Nanobody design review: a Bacteroidota alpha/beta hydrolase

Target, an alpha/beta hydrolase from Bacteroidota (possibly a single domain): MKIIQHPSGDDFIAEIIGEGLIIQSEEEAKNLLMTIRFEGSDRLILYQKNITADFFDLSTKLAGNVLQHFSNFRAQLAIVGSFENIVSQSLQDFIYESNKGKRVYFAESLDEALKALS

Starting nanobody, numbered sequentially along the chain: QVQLVESGGGLAQAGGSLRLSCAASGRTSDIEATAWFRQPPGKEREFVAAGYWSEGITYYADSVKGRFTISRDNAKNTVYLQMNSLKPEDTAVYYCAARLRPQGGRLVGPIYWGQGTQVTVSS

Predicted structure:
Amino acid sequence: MKIIQHPSGDDFIAEIIGEGLIIQSEEEAKNLLMTIRFEGSDRLILYQKNITADFFDLSTKLAGNVLQHFSNFRAQLAIVGSFENIVSQSLQDFIYESNKGKRVYFAESLDEALKALS
Amino acid sequence: QVQLVESGGGLAQAGGSLRLSCAASGRTSDIEATAWFRQPPGKEREFVAAGYWSEGITYYADSVKGRFTISRDNAKNTVYLQMNSLKPEDTAVYYCAARLRPQGGRLVGPIYWGQGTQVTVSS
Repeated sequence: MKIIQHPSGDDFIAEIIGEGLIIQSEEEAKNLLMTIRFEGSDRLILYQKNITADFFDLSTKLAGNVLQHFSNFRAQLAIVGSFENIVSQSLQDFIYESNKGKRVYFAESLDEALKALS
Repeated sequence: QVQLVESGGGLAQAGGSLRLSCAASGRTSDIEATAWFRQPPGKEREFVAAGYWSEGITYYADSVKGRFTISRDNAKNTVYLQMNSLKPEDTAVYYCAARLRPQGGRLVGPIYWGQGTQVTVSS
């Protein structure tokens, strides 16, 4: 796992780079968040390919639980991936509402994610 | 510059205890936060515990919460990791890291790492 620091405002946005799944559980998400906070950032970019598919199945409650931890630490998350072909209406609605705010943002590119977390 | 030297590692039995020390030298008055990380055999380095000393806040990984305690002795410039109820899964090289207050208009201070100390827990 590699962390790329993108200078932004008063600190940086942490882009998480890696092969395979990085986030497979609530615990792994918390551990990553605590690591990045120690390095001085509350803003993370993850790639959809590095997150277990269970996160995107809202019935598992994994997304809700992970995002609650981000909220508790006043941290922001952007997820870079492809979200235009989602058949789940609940996931589409969740993404639509999430992208109106600043807590979690679903982006189609790194540049979009960086802009959303600025 | 800050230099960090870990000590207190070694062999322990399951259920036993160890206390790791992280002695800091150099610009120690600039240290705002200290953390412990560990690298289990064949795995990536993972977060264990952190102390943010001015806020009086500590964080722990779920796997160690309730068993490990991070603390600091300001007079000795030393941070400790008290490790109780040790498990074989706690076997790793343990690293301490210190984050310094930013200077020169920078927003995030530099991080310095120790060399690591081996902890081995046998069943």

Every structure and every change in binding described here is computed, not measured.

1. The first step pairs A35->L in CDR1 with I111->F in CDR3. Both original residues rest against target F38, and I111 also meets target E39. Note on this pair: predicted binding drops sharply, so the starting design remains the parent sequence. The variant cannot be placed reliably on the target. The larger side chains may crowd F38, though either could be responsible.

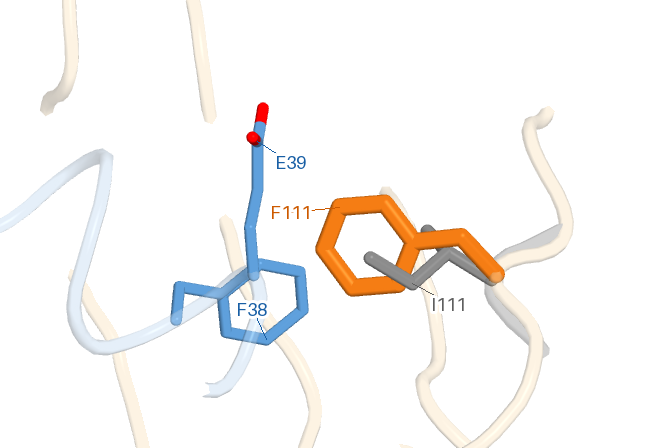
I111->F, overlaid on the parent's pose near target F38 and E39, with the old side chain gray, the new one orange and target residues blue. Dashes in these pictures mark polar contacts in a single prediction; the text follows the consensus of the predictions, so the two can differ.

2. Next come A33->P in CDR1 and R99->Y in CDR3. Both original residues touch target F38, and R99 hydrogen-bonds to the target backbone at R37 and F38. This variant is predicted to bind far less strongly and is dropped. Its pose is uncertain; proline may distort CDR1, or tyrosine may fail to reproduce arginine's hydrogen bonds.

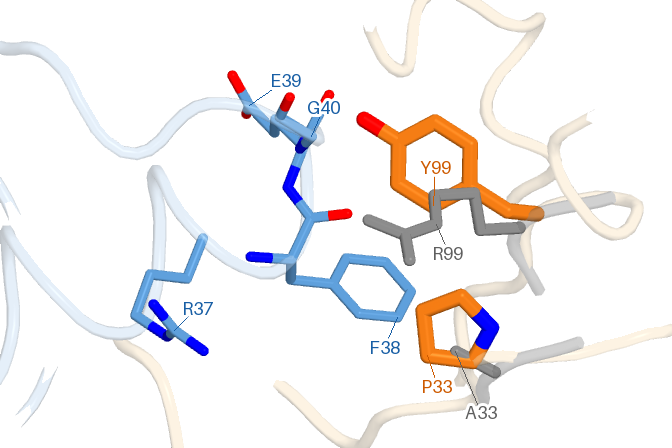
R99->Y and A33->P, overlaid on the parent's pose beside target R37, F38, E39 and G40.

3. R99->K changes only the arginine that holds the backbone of target R37 and F38. Grafting it onto the parent sequence loosens the modelled grip, and it is not kept. No dependable pose emerges. Lysine preserves the charge, so arginine's reach or hydrogen-bonding geometry probably matters in this parent.

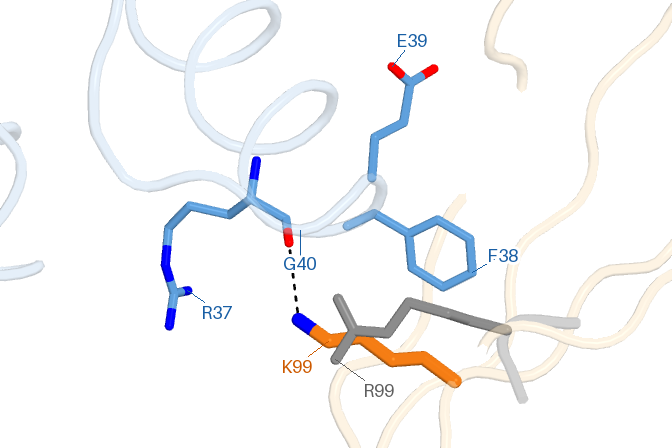
R99->K beside target R37, F38, E39 and G40.

4. Y59->R in CDR2 comes with A98->P in CDR3. Y59 lies against target M34 and F73, while A98 only grazes target F38. Note on these swaps: computed binding falls steeply, and both are discarded. The new contacts are uncertain. Losing an aromatic ring from a hydrophobic patch could explain the fall, as could constraining the base of CDR3 with proline.

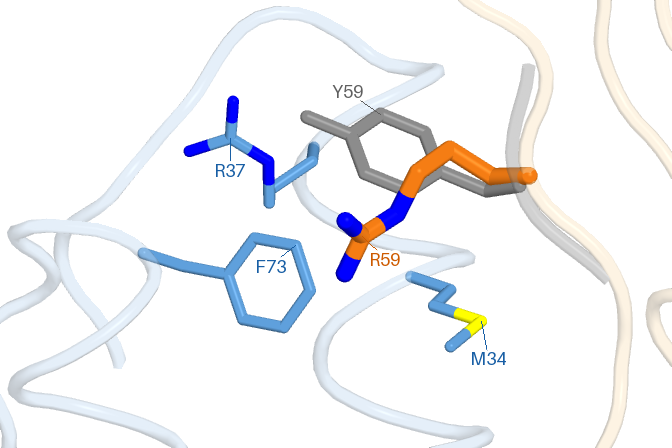
Y59->R, overlaid on the parent's pose near target M34, R37 and F73.

5. I111->L reshapes the CDR3 side chain that touches target F38 and E39. The variant is expected to bind less strongly, so isoleucine stays. Leucine keeps F38 but loses E39. Binder Y60 gains a backbone hydrogen bond to target K30, while binder R99 loses its bond to target R37 and binder V108 leaves target D11. Since the two side chains are equal in size, branching seems to matter here.

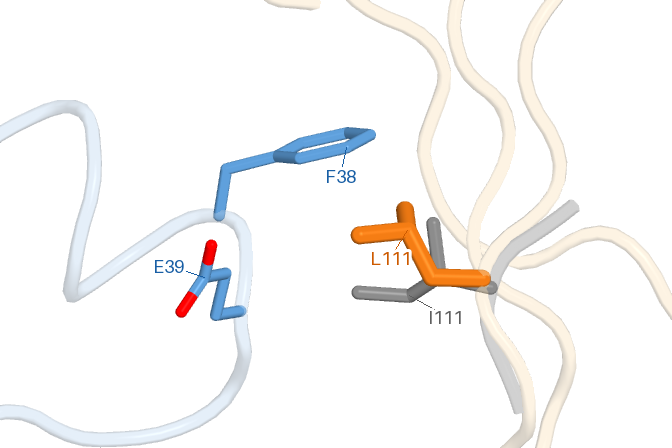
I111->L beside target F38 and E39.

6. L107->R replaces a CDR3 leucine lying against target D10 and D11. Grafting it onto the parent improves the predicted grip, and this variant becomes the parent sequence. The pose shifts: R107 touches target D11 and R43 and hydrogen-bonds to target Q76. Binder Y52 gains a hydrogen bond to target R37 and binder F47 settles against target N31, while binder R99 loses its bond to target F38 and binder I111 leaves target E39. A long polar side chain plausibly suits this charged surface better than leucine, despite the like charge of R43.

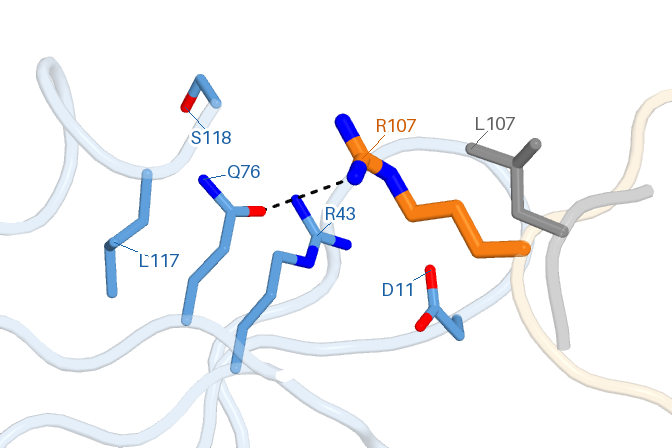
L107->R near target D11, R43 and Q76, with the old binder overlaid on the new pose.

7. T34->S in CDR1 is paired with R107->T. T34 only brushes target F38, whereas R107 reaches target D11, R43 and Q76. Note on this combination: predicted binding goes down, and the parent stands. S34 remains marginal, and T107 hydrogen-bonds to the backbone of target D10. The pose moves again, undoing the gains at binder Y52 and F47. That may account for the decline, but neither swap is tested alone.

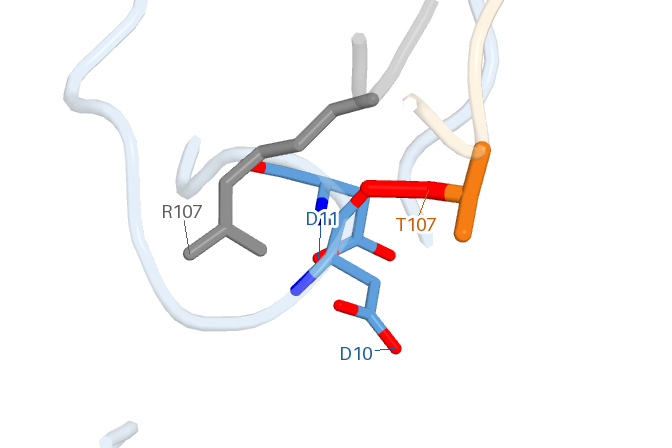
R107->T near target D10 and D11, with the old binder overlaid on the new pose.

8. A50->M lengthens a CDR2 residue that scarcely reaches target M34. The variant is predicted to bind much less strongly and is set aside. Methionine contacts target M34 and F38, but binder R99 loses a salt bridge to target D42 and binder V108 leaves target D11. The added bulk may wedge CDR3 away from its partners.

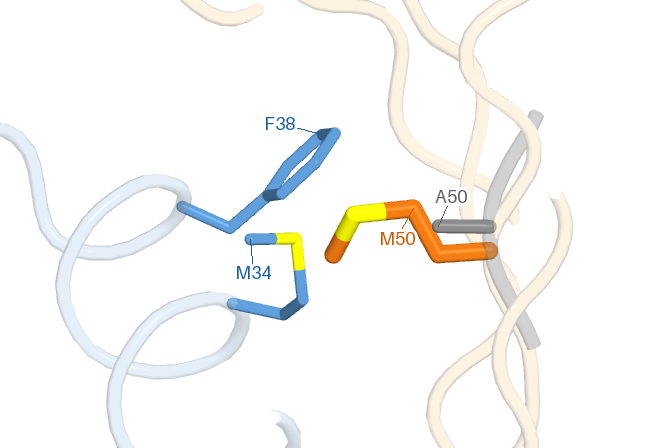
A50->M beside target M34 and F38.

9. R106->Q and R107->T change neighbouring CDR3 arginines. R106 forms a salt bridge with target D10, and R107 contacts target D11, R43 and Q76. Grafting both onto the parent sequence leaves its computed grip about the same, and neither is carried forward. Q106 hardly reaches D10, but T107 hydrogen-bonds to it through both backbone and side chain, perhaps offsetting the lost contacts. Arginine at 107 therefore appears replaceable in some settings.

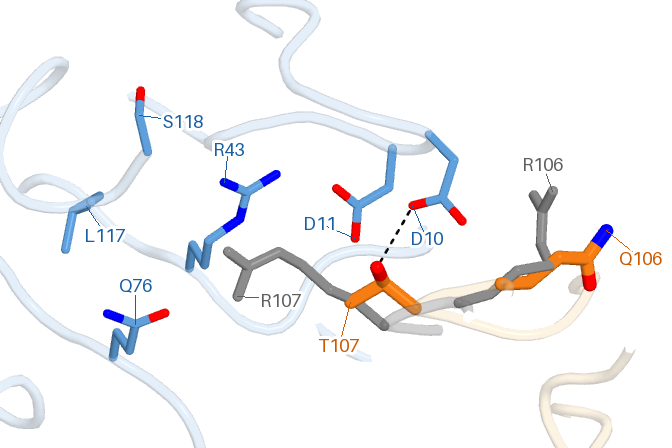
R106->Q and R107->T near target D10, D11, R43 and Q76.

10. R99->K returns, now on the parent carrying R107. Here R99 touches target F38, bonds to the backbone of target R37 and forms a salt bridge with target D42. Note on R99->K: modelled binding roughly stays put, and the parent is retained. Lysine keeps the F38 contact but loses the hydrogen bond and salt bridge. Binder R107 pairs with D42 instead, which leucine could not do in step 3, and this may explain the tolerance.

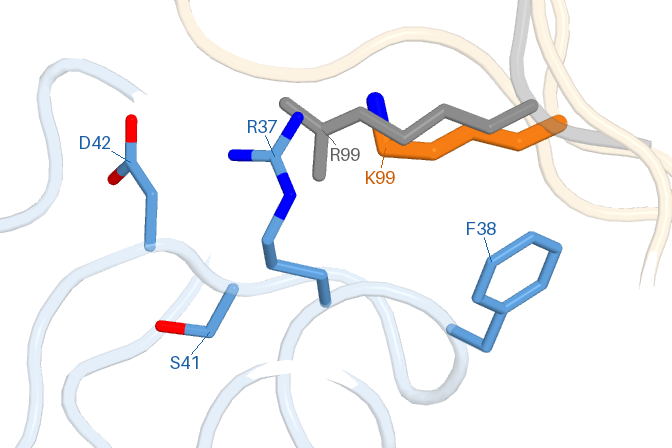
R99->K beside target R37, F38, S41 and D42.

11. Y52->G in CDR2 comes with R106->Q. Y52 lies against target M34, R37 and F73 and hydrogen-bonds to R37, while R106 pairs with target D10. The variant is expected to bind more strongly and becomes the parent sequence. Glycine makes no lasting contact, and Q106 touches D10 without a salt bridge. Binder R107 gains a salt bridge to target D11, binder I111 reaches target G40, and binder K65 no longer sits near the like charge of target K30. These contacts do not clearly explain a gain after losing so much packing, and neither swap can take sole credit.

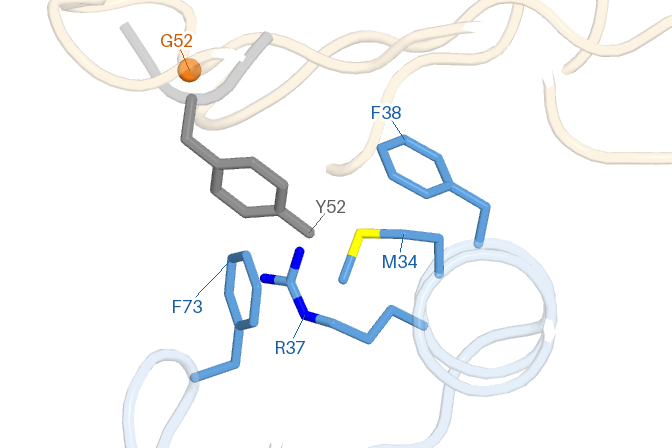
Y52->G near target M34, R37, F38 and F73.

12. I111->W replaces the isoleucine now touching target F38 and G40. Grafting it onto the parent greatly loosens the predicted grip, so it is rejected. Tryptophan meets target E39 and G40 but loses F38. Together with the leucine result, this suggests a space that closely fits isoleucine.

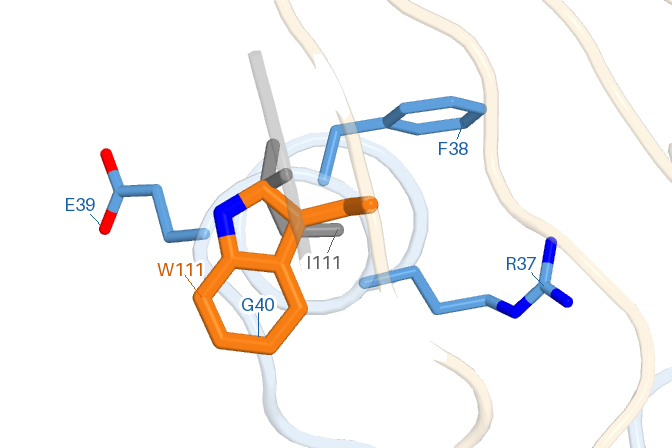
I111->W beside target R37, F38, E39 and G40.

13. A50->M is combined with Y59->S. A50 just grazes target M34, while Y59 covers target K30, M34 and F73 and hydrogen-bonds to target N72. Note on this pair: computed binding goes far down, and the parent is unchanged. The variant has no trustworthy pose. Methionine was already costly alone, so the effect of losing the tyrosine ring remains unresolved.

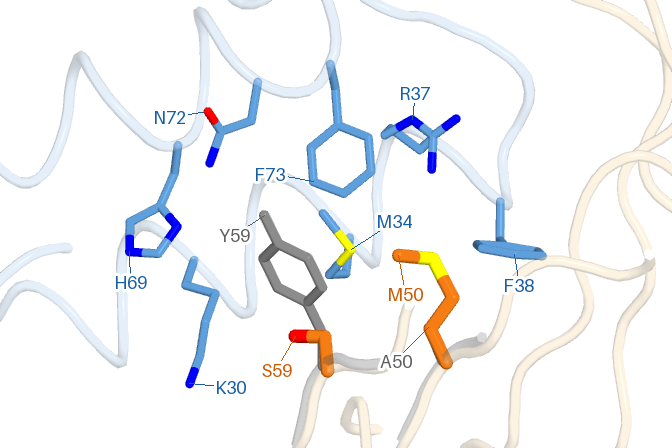
Y59->S and A50->M, overlaid on the parent's pose near target K30, M34, F38, N72 and F73.

14. R99->V is paired with R107->K. R99 engages target R37, F38 and D42, and R107 engages target D10, D11 and R43. The variant is predicted to bind far less strongly and is not kept. Valine retains only F38, while lysine leaves D10 and D11, touches D42 and hydrogen-bonds to target Q76. Binder E32 gains a salt bridge to target R74, but the polar contacts lost at both swapped positions probably outweigh it.

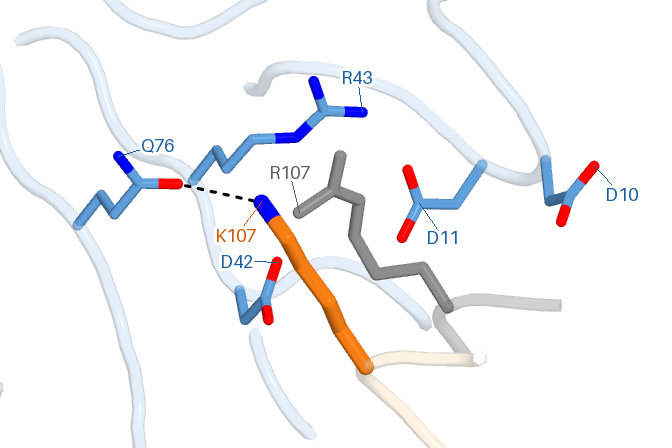
R107->K near target D10, D11, D42, R43 and Q76.

15. A33->E replaces a CDR1 alanine that now only skims target F38. Grafting it onto the parent sequence improves the modelled grip, and it is kept. Glutamate rests against F38 and forms a salt bridge with target R37. Binder F37 gains contact with target M34 and binder F47 gains a backbone hydrogen bond to target N31, though binder R107 loses its salt bridge to target D11. Giving R37 an acidic partner is the likely benefit, especially with the binder's positive R99 nearby.

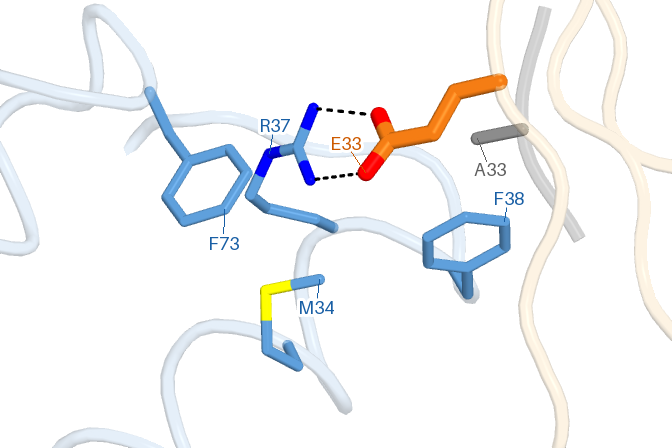
A33->E near target M34, R37, F38 and F73.

The best design carries A33->E, Y52->G, R106->Q and L107->R. It is predicted to bind far better than the start, with a confidently modelled interface.

Final sequence: QVQLVESGGGLAQAGGSLRLSCAASGRTSDIEETAWFRQPPGKEREFVAAGGWSEGITYYADSVKGRFTISRDNAKNTVYLQMNSLKPEDTAVYYCAARLRPQGGQRVGPIYWGQGTQVTVSS

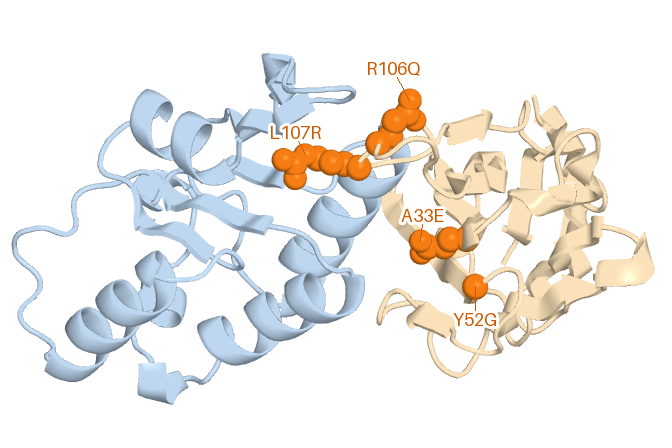
The whole final complex, with the target pale blue, the binder pale orange and side chains that differ from the start as orange spheres.

The predictions favor a binder that closely surrounds target F38 and neighbouring M34. On the binder, that means small alanines at 35, 50 and 97, isoleucine at 111, and the framework aromatics F37, F47 and W113, with Y59 covering target M34, H69 and F73. Of these, only positions 50 and 111 are tested by single swaps; the case for the others rests on modelled contacts or paired swaps.

Around this core, the predictions favor polar binder residues: glutamate at 33 facing target R37, arginine at 99 reaching the R37 backbone and target D42, and arginine rather than leucine at 107 near target D11. Binder D62, never varied, pairs with target K30, and binder G52 and Q106 are favored as a pair. The predictions argue against extra bulk at 50, leucine or aromatic rings at 111, and the tested combinations that put proline at 33 or 98 or remove the positive charge at 99.